The target was the single-stranded DNA-binding protein of Spiroplasma citri: MNQFIAIGRTTKDIEIKRTQNNKEYAMFQLAVTRPHSIQKDTDFIPCQVWNKQANLLQQYCHKGSQIALTGILQSYKDKDNKIQWMVRVYSCEFLQTNNNLKKDTYLKNHKKK

The starting design was a 63-residue minibinder: MSEKVKKLLNDPAFMMQLQQAAPDHPKLKELLKKPELTPAEEKEMLDAHDAGVDEFERRAAAQ

Predicted complex (target, then binder):
Amino acid sequence: MNQFIAIGRTTKDIEIKRTQNNKEYAMFQLAVTRPHSIQKDTDFIPCQVWNKQANLLQQYCHKGSQIALTGILQSYKDKDNKIQWMVRVYSCEFLQTNNNLKKDTYLKNHKKK
Amino acid sequence: MSEKVKKLLNDPAFMMQLQQAAPDHPKLKELLKKPELTPAEEKEMLDAHDAGVDEFERRAAAQ
């Protein structure tokens, strides 16, 4: 069984790339703070996403957006024949609150975290 | 081979998906060993890659 599940933040705006056959994709890093770390250590998880999910990510995410994702951890060999790892994303949920909500203290505190 | 294909072969996301497709497409392993590809070989590689992407999406949709 191979399953990756995380909540984290994007580290930059999402750029869509295309293959010659017009398959769309994006690579990004998910910044995940360790849940029991007093120093709030962060892991930067390399991820890739394709087609519809890539477009949704580009449309709804900006630098620092919080998302929940599911996928699998896959390896590949780079140009130096070294094993590298990246998450292949199955789905994302965008954890941004509804813009029509009345202003309150909760939203301000959530943005600061 | 085309400049667009050369660019894709240097892209980590494309390369990972291509390598993940290779077990299901034996010709792809042979194509990945070649320094240059003919246009027909480029098409075979791209088709195998796309089939792997589509298979992944099919599994994701099958709850």
């Amino acid at each position: 069984m191979n399953q990756f599940i995380a909540i984290g933040r994007t580290t930059k705006d999402i750029e869509i790339k295309r293959t010659q056959n017009n398959k769309e994709y994006a690579m990004f890093q998910l910044a995940v703070t360790r849940p029991h770390s007093i120093q709030k250590d962060t892991d930067f998880i390399p991820c890739q996403v394709w087609n519809k999910q890539a477009n949704l990510l580009q449309q709804y995410c900006h630098k620092g957006s919080q998302i929940a994702l599911t996928g699998i951890l896959q390896s590949y060999k780079d140009k130096d024949n070294k094993i590298q790892w990246m998450v292949r994303v199955y789905s994302c949920e965008f954890l941004q609150t509804n813009n029509n909500l009345k202003k309150d203290t909760y939203l301000k505190n959530h943005k600061k975290k | 081979m085309s400049e667009k294909v050369k660019k894709l072969l240097n892209d980590p996301a494309f390369m990972m998906q291509l390598q993940q497709a290779a077990p299901d497409h034996p010709k792809l392993k042979e194509l990945l060993k070649k320094p240059e590809l003919t246009p027909a070989e480029e098409k075979e590689m791209l088709d195998a890659h796309d089939a792997g992407v589509d298979e992944f999406e099919r599994r994701a949709a099958a709850q």

The site lay mostly on the target's strands, where aromatic Y25, W50, Y76 and Y90 mixed with polar Q48 and Q74 and basic K17, K23 and R88. The binder met it chiefly through helices 2 and 4. All structures and binding effects here were computed, not measured. Each round altered the template, meaning the best design so far.

## Round 1

S2T, V53I, D54W and F56Y together worsened predicted binding. Tryptophan could not preserve binder D54's salt bridge to target K23, and tyrosine added a hydroxyl where binder F56 met target I72, R88 and Y90. The variant had no reliable placement, and no single substitution could be blamed.

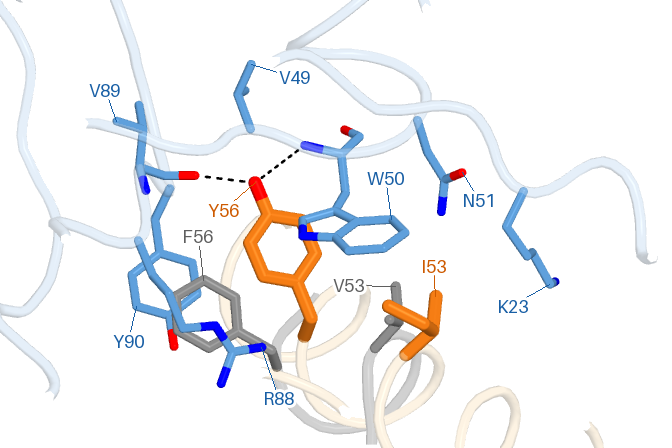
F56Y and V53I near target W50, R88 and Y90, with old side chains gray, new ones orange and target residues blue. Here and below, any dashes link polar atoms that lie close in one sampled model; the text counts only contacts that most of the models share.

## Round 2

V53I alone increased the binder's predicted affinity and entered the template. Both valine and isoleucine rested against target W50 from helix 4, so the extra methylene probably covered the indole better. That apparently outweighed small shifts in helix 2, including binder Q20 losing its hydrogen bond to target Q74.

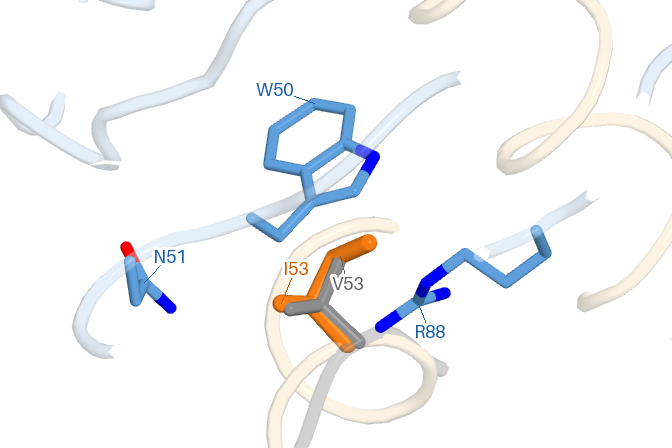
V53I beside target W50, N51 and R88.

## Round 3

F14Y, L46F, I53K and D54E were predicted to make a far weaker binder. No dependable pose emerged. Lysine put a charge where isoleucine had covered target W50, close to basic K23 and R88, making it a plausible but unproven culprit.

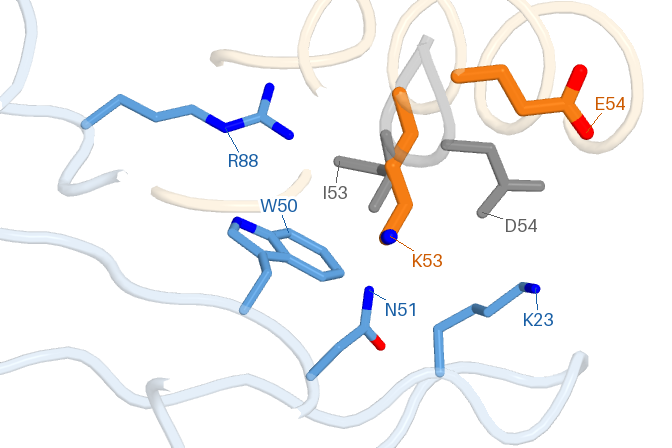
I53K and D54E near target K23, W50 and R88.

## Round 4

F14M seemed to hurt binding badly in the prediction. Binder F14, in helix 2, had leaned on target T19; with methionine, the complex could not be modelled with confidence. That modest contact hardly explained the loss, so the rigid ring may also have supported the binder's fold.

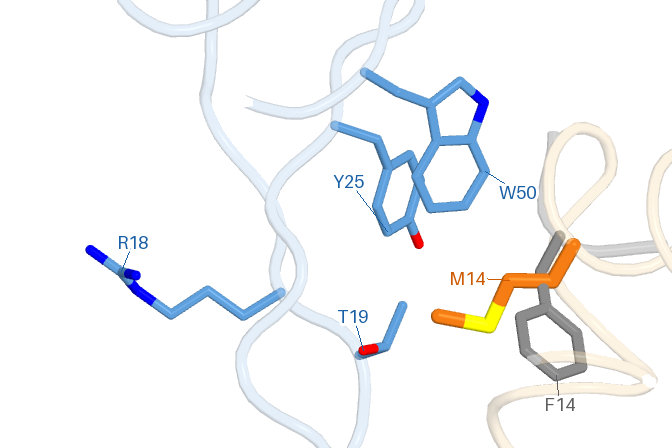
F14M near target T19, Y25 and W50.

## Round 5

For V5Y, Q17D, D50S and D54Q, the computed verdict was much worse binding, with the pose left uncertain. In the template, binder Q17 hydrogen-bonded to target Q48, Q74 and R88, binder D50 to target N21, and binder D54 paired with target K23. Shortening or neutralizing these side chains put all those links at risk together.

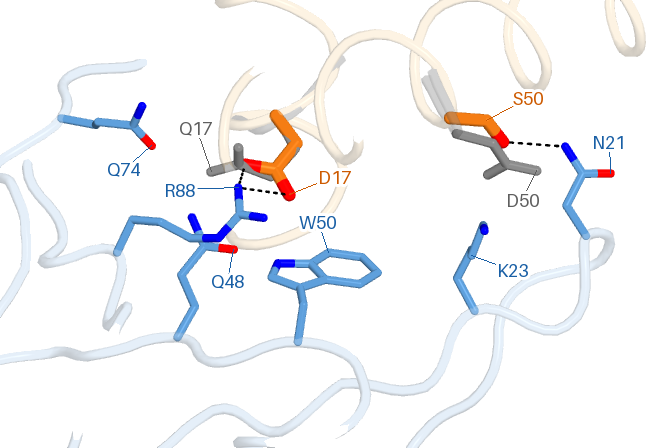
Q17D and D50S among target N21, K23, Q48, Q74 and R88.

## Round 6

A60V raised the predicted affinity and was carried forward. Near the end of helix 4, alanine already touched target Y90. Valine kept the same partner, presumably laying more nonpolar surface against its ring.

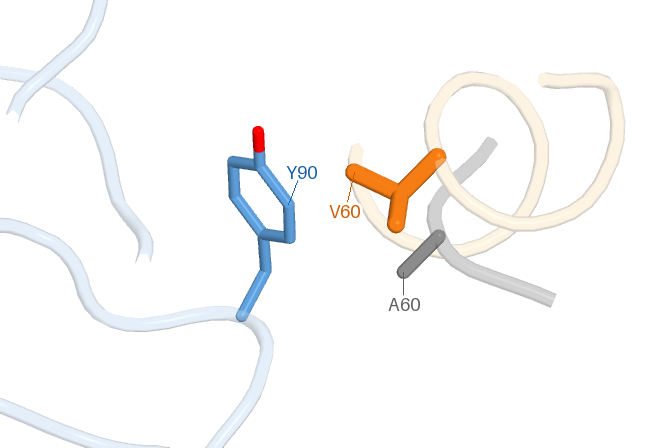
A60V beside target Y90.

## Round 7

D11A, E42N, D47E and F56S left the binder far less potent in the model, with no trustworthy pose. Alanine could supply neither binder D11's salt bridge to target K17 nor its hydrogen bond to target Y25, and serine removed the ring at position 56. Binder E42 and D47 had made little or no contact, but the individual costs remained unresolved.

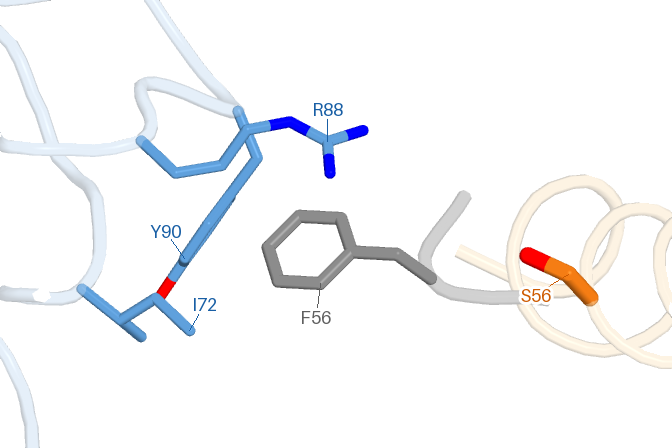
F56S, laid onto the earlier design's pose, near target I72, R88 and Y90.

## Round 8

M15L seemed not to matter for predicted binding, and the template stood. Leucine lay against target Y76 as methionine had, suggesting that either hydrophobic side chain suited this spot in helix 2. Binder Q20 regained its hydrogen bond to target Q74 without evident benefit.

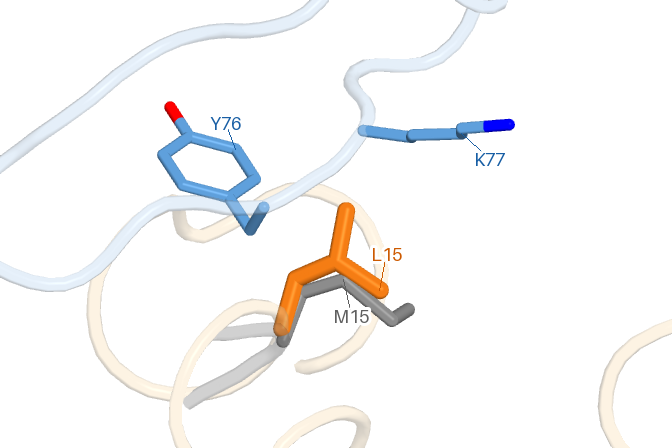
M15L beside target Y76 and K77.

## Round 9

With K4Q, modelled binding held steady, and the substitution was not kept. The helix 1 lysine had rested on target Q20, which glutamine only grazed. This peripheral contact apparently contributed little.

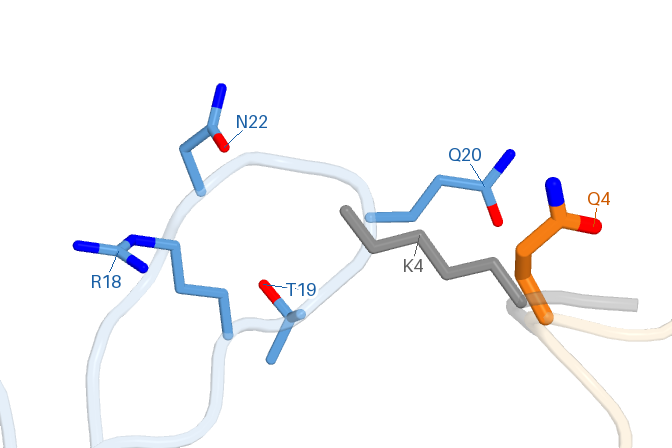
K4Q near target T19 and Q20.

## Round 10

M16N sharply decreased the computed affinity. Methionine had reached from helix 2 across target Q74, S75, Y76 and M86. Asparagine kept Y76 and hydrogen-bonded to the Q74 backbone but gave up the remaining packing, while binder P12 left target Y76 and binder Q17 stopped leaning on target R88. In this template, the new bond probably did not repay the lost burial.

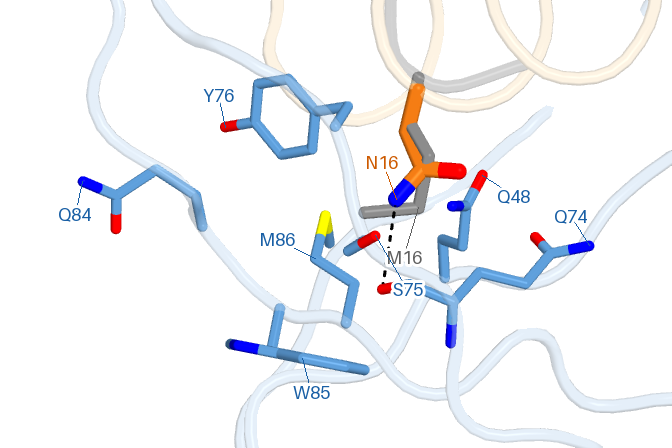
M16N among target Q74, S75, Y76 and M86.

## Round 11

M16V gave a binder predicted to be about as potent as the template, which stayed. Valine still touched target Q74, Y76 and M86, though not S75. Binder P12 again left target Y76, so that loss alone was unlikely to explain round 10; nonpolar contact with target M86 looked more relevant.

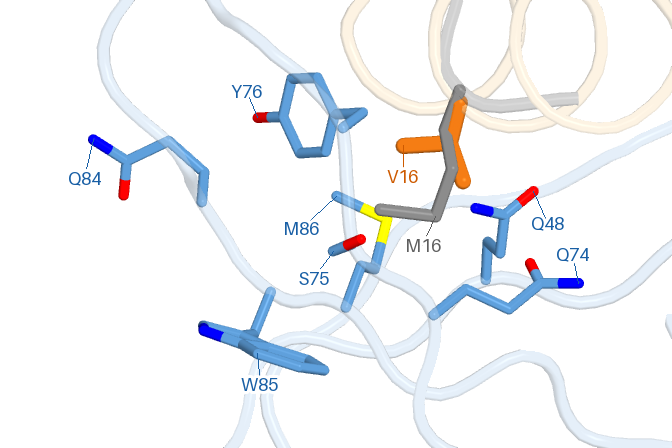
M16V among target Q74, Y76 and M86.

## Round 12

Q20H, D54S, F56M and E57D appeared very damaging to predicted binding. Histidine kept binder Q20's contacts and added a hydrogen bond to target Q74, and methionine retained binder F56's partners. However, serine lost the salt bridge to target K23, the shorter aspartate lost the hydrogen bond to target N51, and binder Q17 disengaged from target R88. These polar losses were the likeliest cause, though none was isolated.

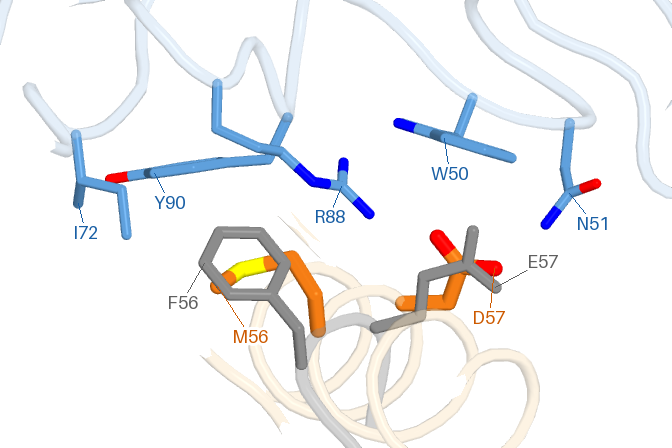
F56M and E57D near target N51, I72, R88 and Y90.

## Round 13

The prediction for Q17N was far poorer binding. Asparagine still hydrogen-bonded to target Q48 and R88 and touched W50, but lost the bond to Q74 and the packing against Q48 and R88. Binder F14 also slipped off target T19. The amide was unchanged, so glutamine's extra reach evidently mattered.

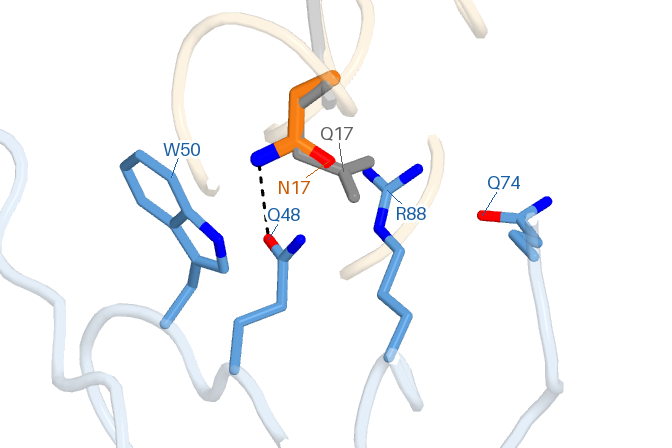
Q17N among target Q48, W50, Q74 and R88.

## Round 14

L8H greatly lowered the binder's expected affinity. Leucine, in helix 1, had sat against target T19 and Y25. Histidine kept T19 and hydrogen-bonded to the target Q20 backbone, but left Y25. A polar ring was probably a poor replacement in this hydrophobic contact.

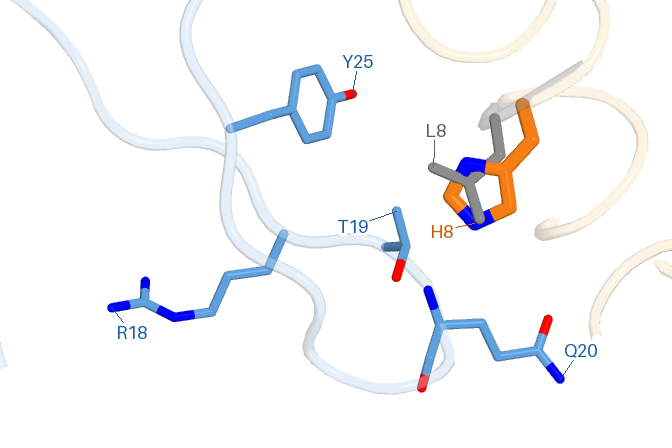
L8H near target T19, Q20 and Y25.

## Round 15

K4R left modelled potency essentially unchanged and was not adopted. Arginine stayed against target Q20 and added a hydrogen bond to the target T19 backbone. At this edge, such a bond may have been worth little more than one to water.

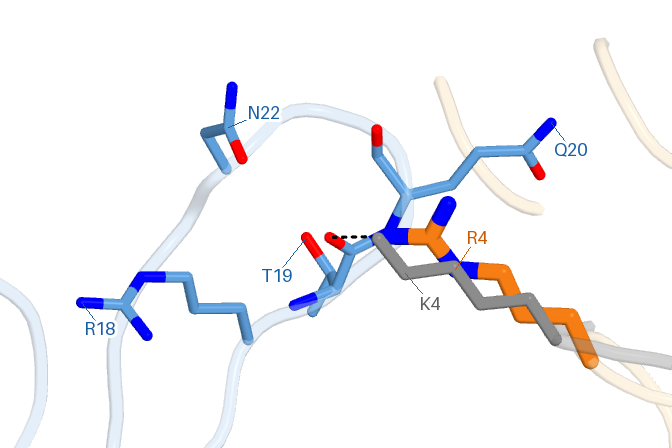
K4R near target T19 and Q20.

## Round 16

D11E, M15L, M16N and F56G together seemed to help predicted binding, and all entered the template. Glutamate, in the loop before helix 2, kept the salt bridge to target K17 and the hydrogen bond to Y25. Leucine now touched target D78 as well as Y76. Asparagine, so costly alone, again gave up target M86, but this time hydrogen-bonded to target Q48.

Glycine surrendered binder F56's packing against target I72, R88 and Y90, while binder I53 gained packing and a backbone hydrogen bond with R88. Removing the ring may have let R88 settle against helix 4, but no substitution could be credited individually.

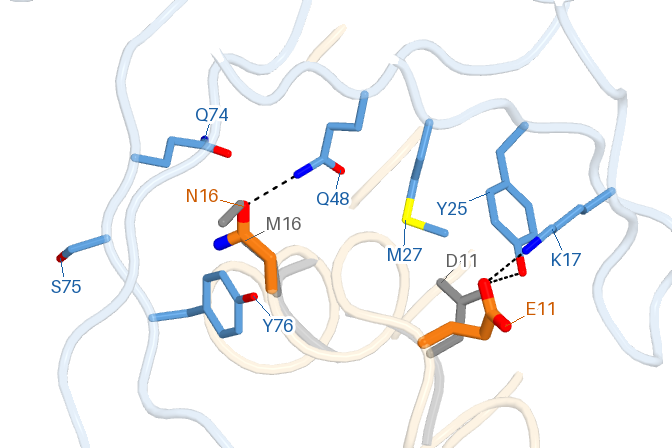
M16N and D11E near target K17, Y25, Q48 and Y76.

## Round 17

R59K brought no appreciable change in computed binding, and arginine stayed. Neither side chain at this helix 4 position made a lasting target contact, and the charge was conserved.

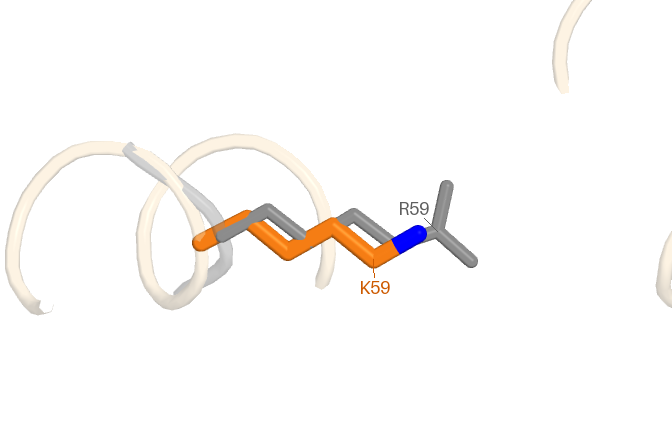
R59K, with no target residue close enough to draw.

## What the target wants

The best design came from round 16 and carried D11E, M15L, M16N, V53I, F56G and A60V. It had a confidently modelled interface and was predicted to bind far better than the start: MSEKVKKLLNEPAFLNQLQQAAPDHPKLKELLKKPELTPAEEKEMLDAHDAGIDEGERRVAAQ

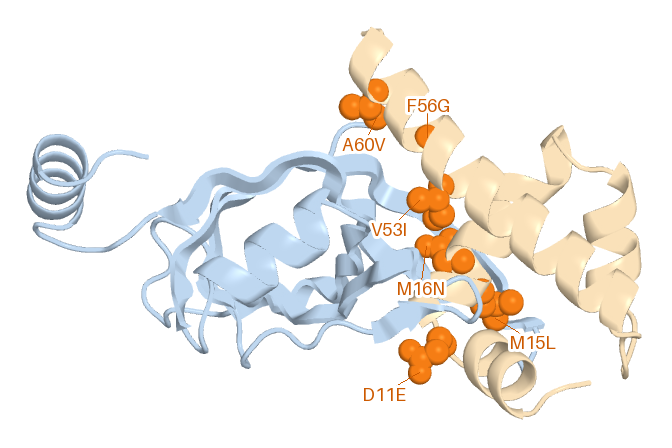
The final complex, with the target pale blue, the binder pale orange and side chains differing from the start as orange spheres.

The predictions favored nonpolar cover for the target's aromatic rings: binder I53 on target W50, binder V60 on target Y90, and leucine or methionine at binder position 15 on target Y76. They also favored keeping binder L8 and F14 by target T19, and a full-length glutamine at binder position 17 to span target Q48, Q74 and R88.

The best models retained an acid at binder position 11 for target K17 and Y25, and binder D50, D54 and E57 for target N21, K23 and N51, respectively, although these were altered only in combinations. Binder position 16 depended on context: methionine or valine served alongside F56, whereas asparagine fared well only with E11, L15 and G56. Binder positions 4 and 59 tolerated the substitutions tried.

The predictions argued against shortening binder Q17, replacing F14 with methionine, or trading hydrophobic packing for a lone hydrogen bond, as L8H and M16N each did when made alone.